# Mutating a minibinder against nicotinic acid mononucleotide adenyltransferase

A surface that mixes aromatic rings and valines with lysines and arginine asks two things of a binder: to cover the greasy patches, and to leave the neighbouring charges with either water or a partner. Such a site, built mostly from strands and edged by loops, appears on nicotinic acid mononucleotide adenyltransferase from Allomuricauda eckloniae. The binder is a helical miniprotein of 87 residues.

Target sequence, possibly one domain of the protein: MQLEMKRSLLIISLSLISFTTKAQDSNTYIQNDAAMFSNRYIFNSDGTFKHFFITDDGQVWYGRGNYFNKGKYRTLYFKDADTTMNEYNGWRIHYETNFQRVLVKKGYGFKSFEKNSNTGKPGVRLKKTAPN

Starting binder: MRRRRFRRRSRRLDRIVQSVFQKIISLLEGEDIDPTEIISSLNVDFSDEEEEKLKEALERAIEGGDDSALEEIIEIIYERVKFNLEN

Computed backbone of the complex, before any changes:
């Protein structure tokens, strides 16, 4: 009886820790004004990142690699394709590879200088999502 | 249809612009920063007016400036590369 209560409290605590750990272990930023697409960056505490650009009609672009901070800059180094991940929700992945992208810290998020699919010009505001 | 618009038409322009911009950022993070040397190292044939605006924006960026300097820099690069690709 007490062991079952301790297990339940532990499970609740582990769930809370997992939720908090996920928020601390990775931080997700999105283009919050995106329409008919999503543009999402996931930064992990180990210095790795993933980038997803997904359209409502099933196009998936995926990039991954390492990021580094220096002052207000976060520089992303997109690596070679991860051939172990060839689908996303049943959709074919197009890989974003072998280039760099810089983000500039702005408020609670970043300014990216990638082409904005809404305007056709460089400049995307990325805002941090709620944890998990 | 919409997927073709998002990716095929902009991809080369975006990659060239980002490559040039990343070179600038890398040089701004270094020591002994000289805007004229940065501009000449890009191997982009800017007009005299574009070069002068780039120098002014680079000087603001070097002074620990605001992100508006970087926005001006990438906009100049974008328009120049776009013009070169279309002509």
């Amino acid at each position: 009886m007490q062991l079952e209560m301790k297990r339940s409290l532990l499970i609740i605590s582990l769930s809370l820790i997992s939720f908090t750990t996920k928020a601390q272990d990775s931080n997700t930023y999105i283009q919050n004004d995106a329409a008919m697409f999503s543009n999402r960056y996931i930064f992990n505490s180990d210095g790795t990142f993933k980038h997803f650009f997904i359209t409502d009609d099933g196009q998936v672009w995926y990039g991954r690699g390492n990021y580094f901070n220096k002052g207000k800059y976060r520089t992303l180094y997109f690596k070679d394709a991860d051939t172990t991940m060839n689908e996303y929700n049943g959709w074919r992945i197009h890989y974003e590879t072998n280039f760099q992208r810089v983000l500039v810290k702005k408020g609670y998020g970043f300014k990216s200088f990638e082409k904005n699919s809404n305007t056709g010009k460089p400049g995307v505001r990325l805002k941090k999502t709620a944890p998990n | 249809m919409r997927r073709r618009r998002f990716r095929r038409r902009s991809r080369r322009l975006d990659r060239i612009v980002q490559s040039v911009f990343q070179k600038i950022i890398s040089l701004l993070e270094g020591e002994d920063i000289d805007p004229t040397e940065i501009i000449s190292s890009l191997n982009v044939d800017f007009s005299d007016e574009e070069e002068e605006k780039l120098k002014e924006a680079l000087e603001r960026a070097i002074e620990g400036g605001d992100d508006s300097a970087l926005e001006e820099i990438i906009e100049i690069i974008y328009e120049r590369v776009k013009f070169n690709l279309e002509n």

Every structure and outcome here is computed, and none has been confirmed by experiment.

At the start, the binder's helix 1 runs from the target's Thr55 and Trp61, past Phe99, Phe113 and Val102, to Tyr73 and Lys70. Helix 4 also meets target Tyr73 and Phe113, and forms salt bridges with Lys106 and Lys111. All mutations are in the binder. Each candidate is made from, and compared with, the working design, meaning the best one so far.

1. Phe6→Tyr, Gln18→Asn, Glu29→Asp and Asp67→Gly together rank lower than the starting design. Originally, binder Gln18 hydrogen-bonds to the backbone of target Phe113, and binder Asp67 pairs with target Lys106. Asparagine has less reach and glycine has no charge, so both links may suffer. The candidate cannot be placed reliably, however, and no single mutation can be blamed.

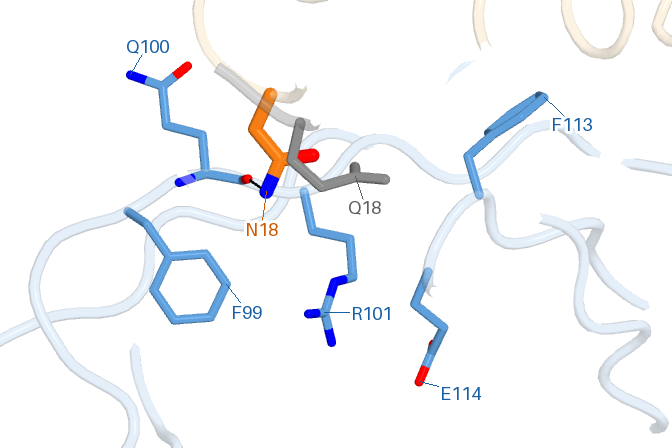
Gln18→Asn near target Phe99, Arg101 and Phe113, with the old side chain gray, the new one orange and target residues blue. These views use one predicted model apiece and draw its polar contacts as dashes; a bond that most other predictions lack is treated as absent in the text.

2. With Gln18→Leu and Tyr78→Met, the binder is predicted to bind worse. The original side chains hydrogen-bond to the target backbone, at Phe113 and Gly120 respectively. Both replacements are nonpolar and could leave those backbone groups unpartnered, although the new pose is too uncertain to show it.

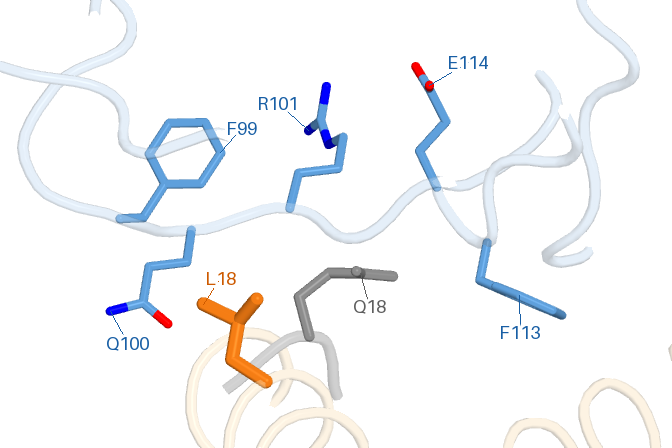
Gln18→Leu beside the target's Phe99, Arg101 and Phe113.

3. Arg2→Met leaves the ranking about where it was and is not kept. Neither side chain, at the tip of helix 1, holds a lasting contact with the target, which probably explains the indifference. Elsewhere, binder Glu71 settles against target Lys111 while binder Gln22 leaves target Val102.

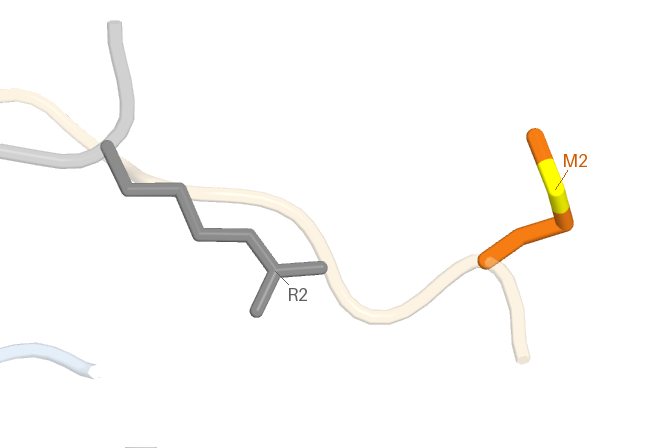
Arg2→Met, with the old binder laid onto the new pose and no target residue near enough to draw.

4. Gln18→Asp with Ser19→Asn ranks higher and becomes the working design. Position 18 gives up its hydrogen bond to the backbone of target Phe113, and the aspartate instead lies against target Phe99 and forms a salt bridge with Arg101. Where serine had no stable partner, binder Asn19 touches the same Phe99 ring and hydrogen-bonds to the backbone of target Gln100. Binder Arg11 also trades a bond to the target backbone for a salt bridge with target Glu96. Short polar side chains seem to suit this strand, though the two mutations cannot be credited separately.

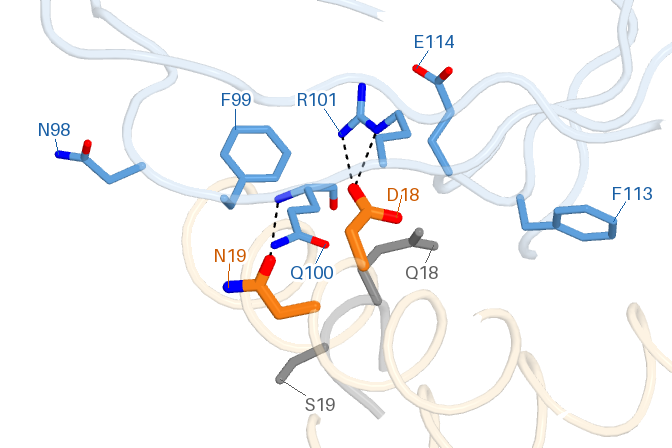
Gln18→Asp and Ser19→Asn with target Phe99, Gln100, Arg101 and Phe113.

5. The pair Phe21→Leu and Glu75→Arg is predicted to bind worse. Leucine still reaches target Val102 and Phe113, but binder Asp18 and Asn19 lose their hold on target Phe99, and the bond to the Gln100 backbone goes too. Arginine drops the glutamate's faint contact with target Lys121 and Pro122. Either a smaller hydrophobic anchor or a positive charge near that lysine could be responsible.

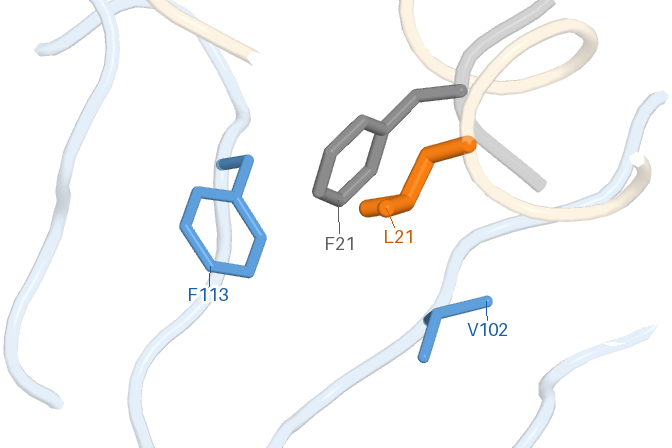
Phe21→Leu with target Val102 and Phe113.

6. Glu29→Asp ranks about the same, so glutamate stays. The shorter acid keeps the salt bridge with target Lys70 and rests against that lysine instead of target Tyr73. Preserving the charge pair may be enough to make the exchange neutral.

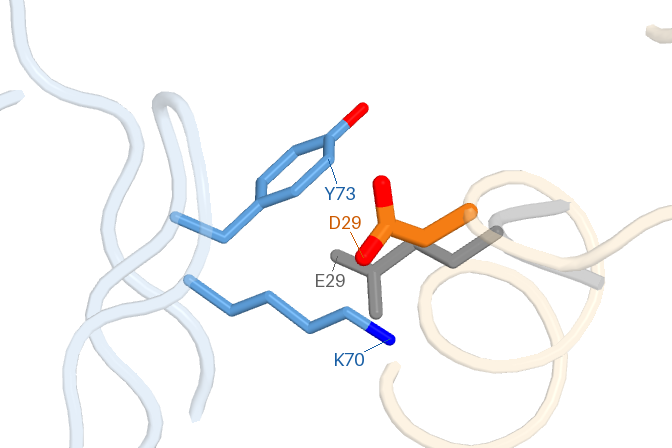
Glu29→Asp next to target Lys70 and Tyr73.

7. Combining Arg4→Asn, Arg15→Asp, Asp18→Trp and Glu29→Tyr lowers the ranking, and no dependable pose emerges. The last two mutations remove the acids that pair with target Arg101 and Lys70, while the first two replace arginines lying against target Met36 and Phe99. Exchanging matched charges for bulky rings is a plausible cost, but it is not isolated here.

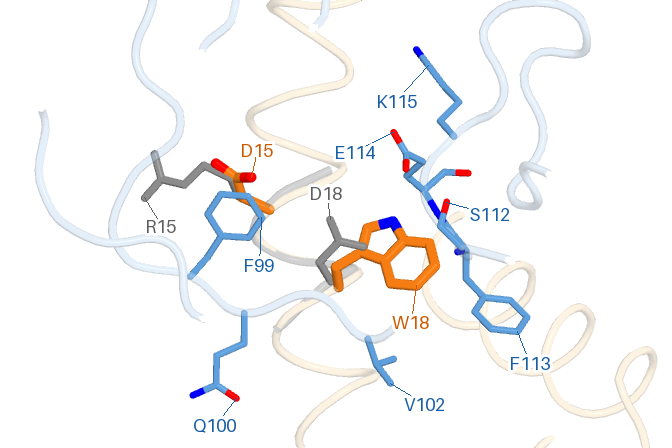
Asp18→Trp and Arg15→Asp, laid onto the earlier design's pose, near target Phe99, Phe113 and Glu114.

8. Asn19→Thr plus Phe21→Lys is predicted to bind far worse. The binder loses both the amide that bonds to the backbone of target Gln100 and the ring that covers target Val102 and Phe113. Its new position is unclear, but a lysine on that nonpolar patch would be expected to pay heavily for shedding water.

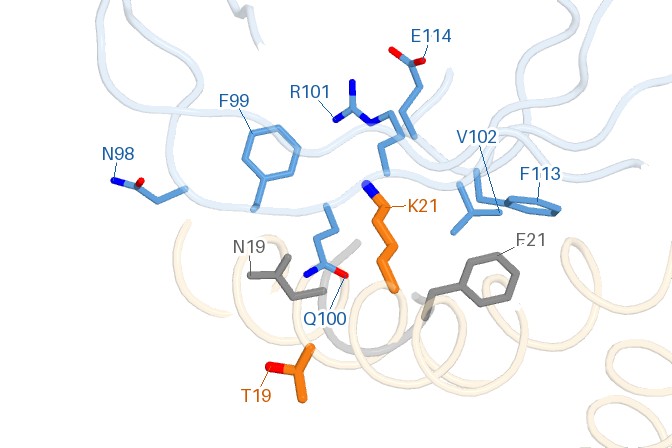
Phe21→Lys and Asn19→Thr among target Phe99, Gln100, Val102 and Phe113.

9. Arg4→Leu makes no appreciable difference to the ranking and is set aside. Arginine lies against target Met36, whereas leucine only grazes target Gln59. Binder Phe6 also lets go of target Thr55 and Gln59, suggesting that these contacts near the start of helix 1 contribute little.

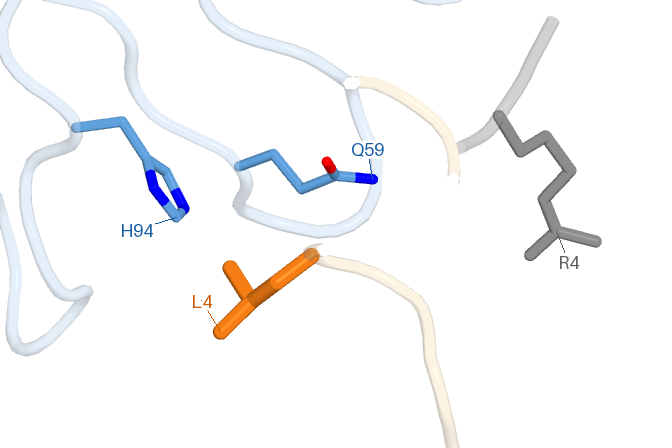
Arg4→Leu near target Gln59 and His94, with the old binder laid onto the new pose.

10. Glu29→Gln and Ala61→Val give a candidate that is predicted to bind better, and both are carried forward. Binder Gln29 replaces the salt bridge to target Lys70 with hydrogen bonds involving each residue's backbone, while staying against target Tyr73. On helix 3, binder Val61 brushes that tyrosine, where alanine had no regular contact. The amide's ability to donate a hydrogen bond may help, as may the added nonpolar bulk of valine.

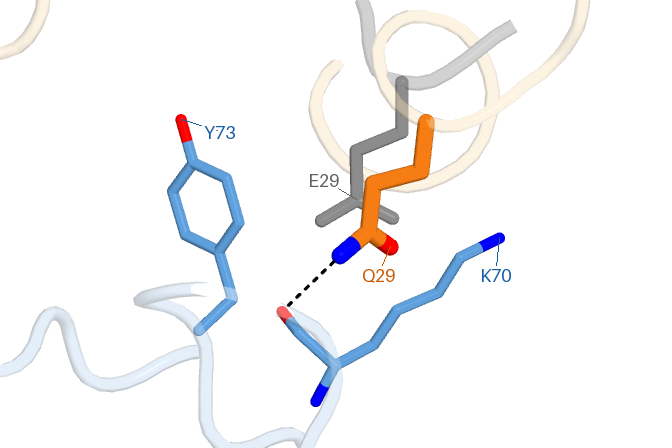
Glu29→Gln alongside target Lys70 and Tyr73.

11. The candidate carrying Arg11→Asn and Tyr78→Lys ranks far lower. In the working design, binder Arg11 stretches along target Trp61 and Glu96 to bond with the backbone of Tyr95, and binder Tyr78 rests on target Pro122. Asparagine is probably too short for the first role and lysine a poor substitute for a ring in the second, though there is no trustworthy pose to confirm either idea.

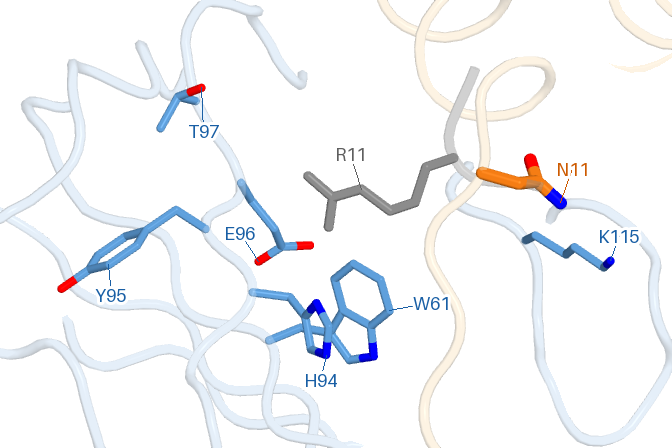
Arg11→Asn, laid onto the earlier design's pose, with target Trp61, Tyr95 and Glu96.

12. After Arg7→Met, predicted binding is essentially unchanged, and the working design keeps arginine. That side chain only skims target Phe53, Thr55, Gln59 and Trp61, and methionine is just as loosely placed by target Thr55 and Ser117. There seems to be little to lose or gain in the exchange.

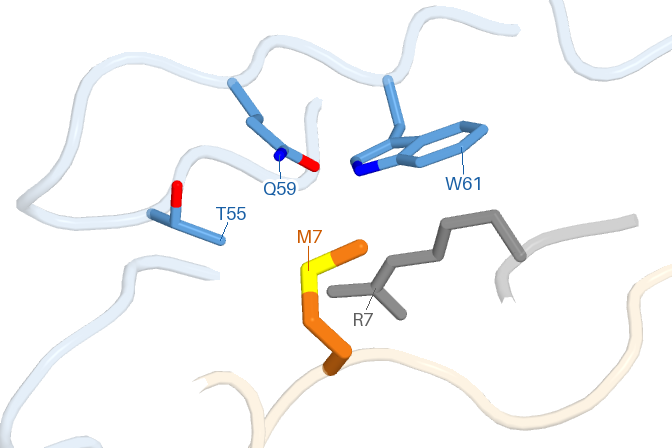
Arg7→Met by target Thr55, Gln59 and Trp61, with the old binder laid onto the new pose.

13. Phe21→Tyr is predicted to bind far worse. The ring still meets target Phe113 and also touches Val102, so the local contacts do not explain so large a drop. Farther along the helix, binder Gln29 loses its bond to the backbone of target Lys70. One reading is that the added hydroxyl is poorly accommodated on a nonpolar patch and disturbs how the helix sits.

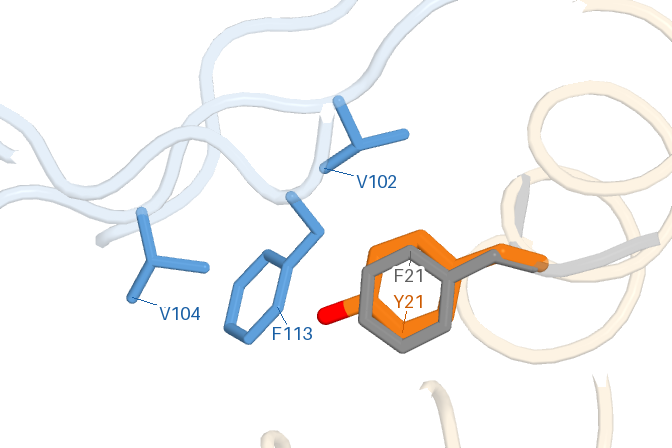
Phe21→Tyr with target Val102, Val104 and Phe113.

14. Arg3→Met, Arg7→Pro, Phe21→Tyr and Val61→Ser rank far lower as a group. Light contacts with target Asp57 and Tyr73 disappear, binder Asp18 no longer lies against target Arg101, and binder Asn19 loses target Phe99 and Gln100. The tyrosine is already costly alone. Proline may also distort helix 1, and binder Arg9 now sits near the like charge of target Arg101.

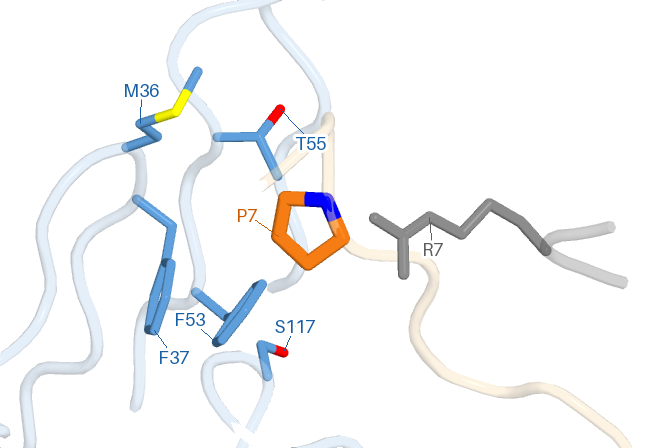
Arg7→Pro near target Met36, Phe53 and Thr55, with the old binder laid onto the new pose.

15. With Arg7→Gln, Asn19→Leu, Leu70→Val and Ile74→Arg, predicted binding is much worse and the binder's placement is unresolved. Leucine at position 19 cannot make the side-chain hydrogen bond to the backbone of target Gln100. On helix 4, binder Leu70 and Ile74 both cover target Phe113 in the working design, so shrinking one and charging the other may spoil that cover.

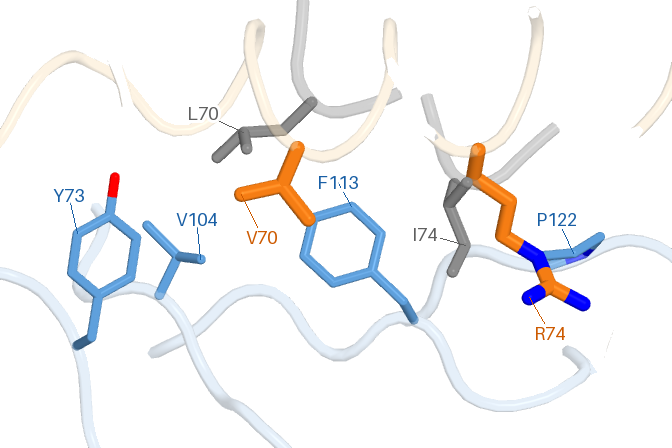
Ile74→Arg and Leu70→Val with target Tyr73, Val104, Phe113 and Pro122.

16. Arg3→Ser ranks about level with the working design and is not adopted. Arginine has only a glancing contact with target Asp57, and serine has no persistent one. As at positions 2, 4 and 7, this arginine appears individually dispensable.

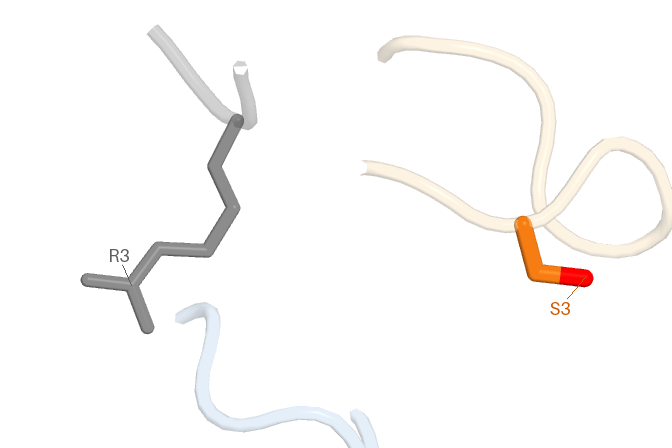
Arg3→Ser, with the old binder laid onto the new pose and no target residue within drawing range.

17. Arg3→Lys, Gln22→Thr, Asp67→Tyr and Tyr78→Asp send the ranking far lower. The new contacts cannot be read with confidence, but the old ones suggest what is at stake. Binder Gln22 spans target Thr75, Gln100 and Val102, which may be too far for threonine. The helix 4 mutations remove the acid paired with target Lys106 and the ring resting on target Pro122.

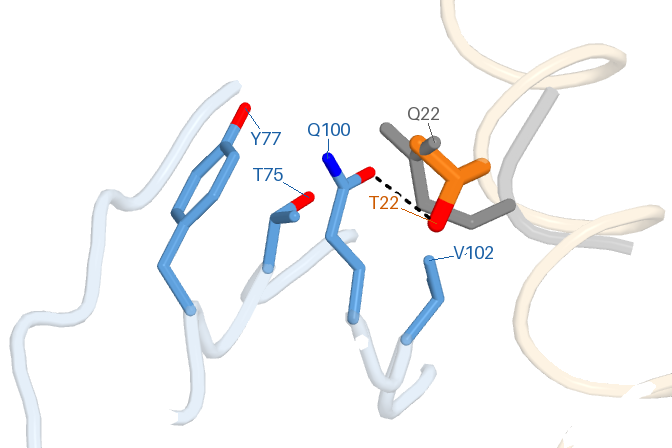
Gln22→Thr amid target Thr75, Tyr77, Gln100 and Val102.

18. Leu70→His is predicted to bind far better and joins the working design. Leucine touches target Phe113; histidine keeps that contact, extends to target Val104 and Tyr73, and hydrogen-bonds to the tyrosine. Because the mutation is made alone, the gain belongs to it. A flat ring with polar nitrogens seems well matched to a spot that offers both nonpolar surface and a hydrogen-bonding partner.

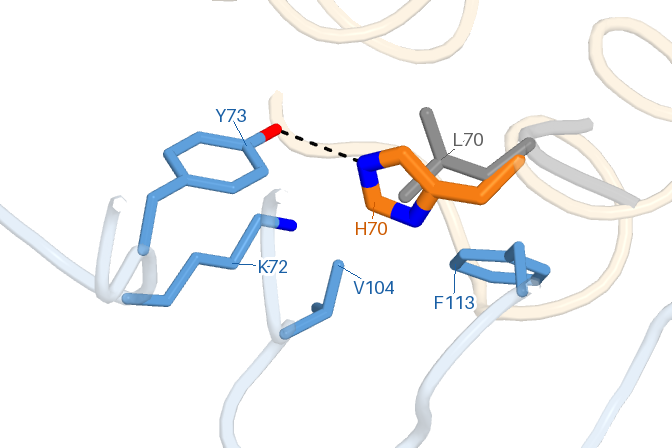
Leu70→His with target Lys72, Tyr73, Val104 and Phe113.

19. Ser10→Gln, Arg15→Lys, Ile74→Ala and Lys82→Glu rank higher together, and all are kept. Binder Gln10 now lies against target Lys115 and binder Glu82 just reaches it, where neither predecessor had a regular partner. Binder Lys15 retains the contact with target Phe99, as Ala74 does with target Phe113 and Pro122. Elsewhere, binder Arg7 gains a salt bridge with target Asp57. More favorable surroundings for Lys115 may contribute, but the individual effects are unknown.

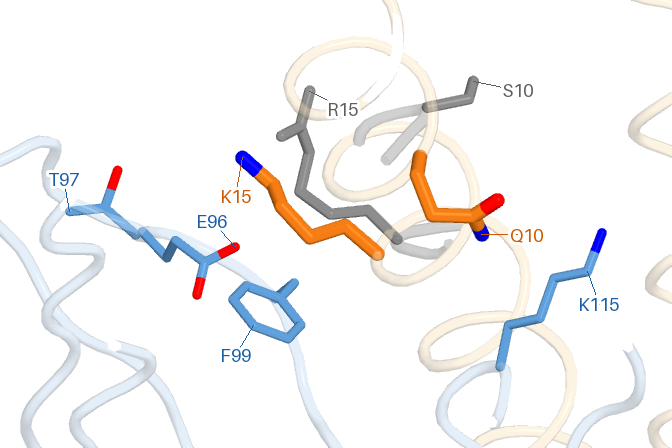
Arg15→Lys and Ser10→Gln with target Glu96, Thr97, Phe99 and Lys115.

This last candidate is the best overall. It ranks far higher than the start, has a confidently predicted interface, and carries Ser10→Gln, Arg15→Lys, Gln18→Asp, Ser19→Asn, Glu29→Gln, Ala61→Val, Leu70→His, Ile74→Ala and Lys82→Glu.

Final binder: MRRRRFRRRQRRLDKIVDNVFQKIISLLQGEDIDPTEIISSLNVDFSDEEEEKLKEALERVIEGGDDSAHEEIAEIIYERVEFNLEN

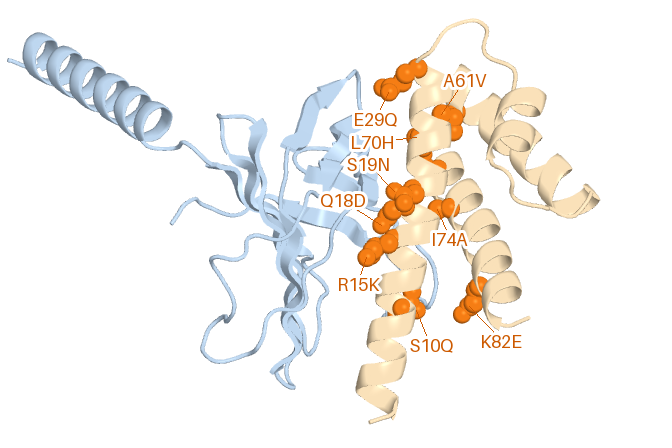
The whole final complex, with the target pale blue, the binder pale orange and side chains that differ from the start as orange spheres.

The predictions favor a binder that covers the target's Tyr73, Val102, Val104 and Phe113 with closely matched side chains. The clearest evidence, from single mutations, supports phenylalanine at binder position 21, a ring without a hydroxyl, and histidine at 70, a ring that can also hydrogen-bond. Binder Ile25 adds to this cover, and position 74 accommodates nonpolar isoleucine or alanine.

Around that core, the predictions favor polar residues with specific partners, although the evidence comes mostly from combined mutations. Binder Asp18 faces target Arg101, and the amides of binder Asn19 and Gln29 reach the target backbone at Gln100 and Lys70. The best design also retains a long arginine at 11 against target Trp61 and Glu96, glutamine at 22, acids at 67, 71 and 75 opposite target lysines, and tyrosine at 78 over target Pro122.

The arginines near the start of helix 1 tolerate the single replacements tried. The changes to avoid, as modelled, are a hydroxyl or charge at binder position 21 and, less certainly, a charge at 74, large nonpolar groups at 18 or 19, and loss of the ring at 78.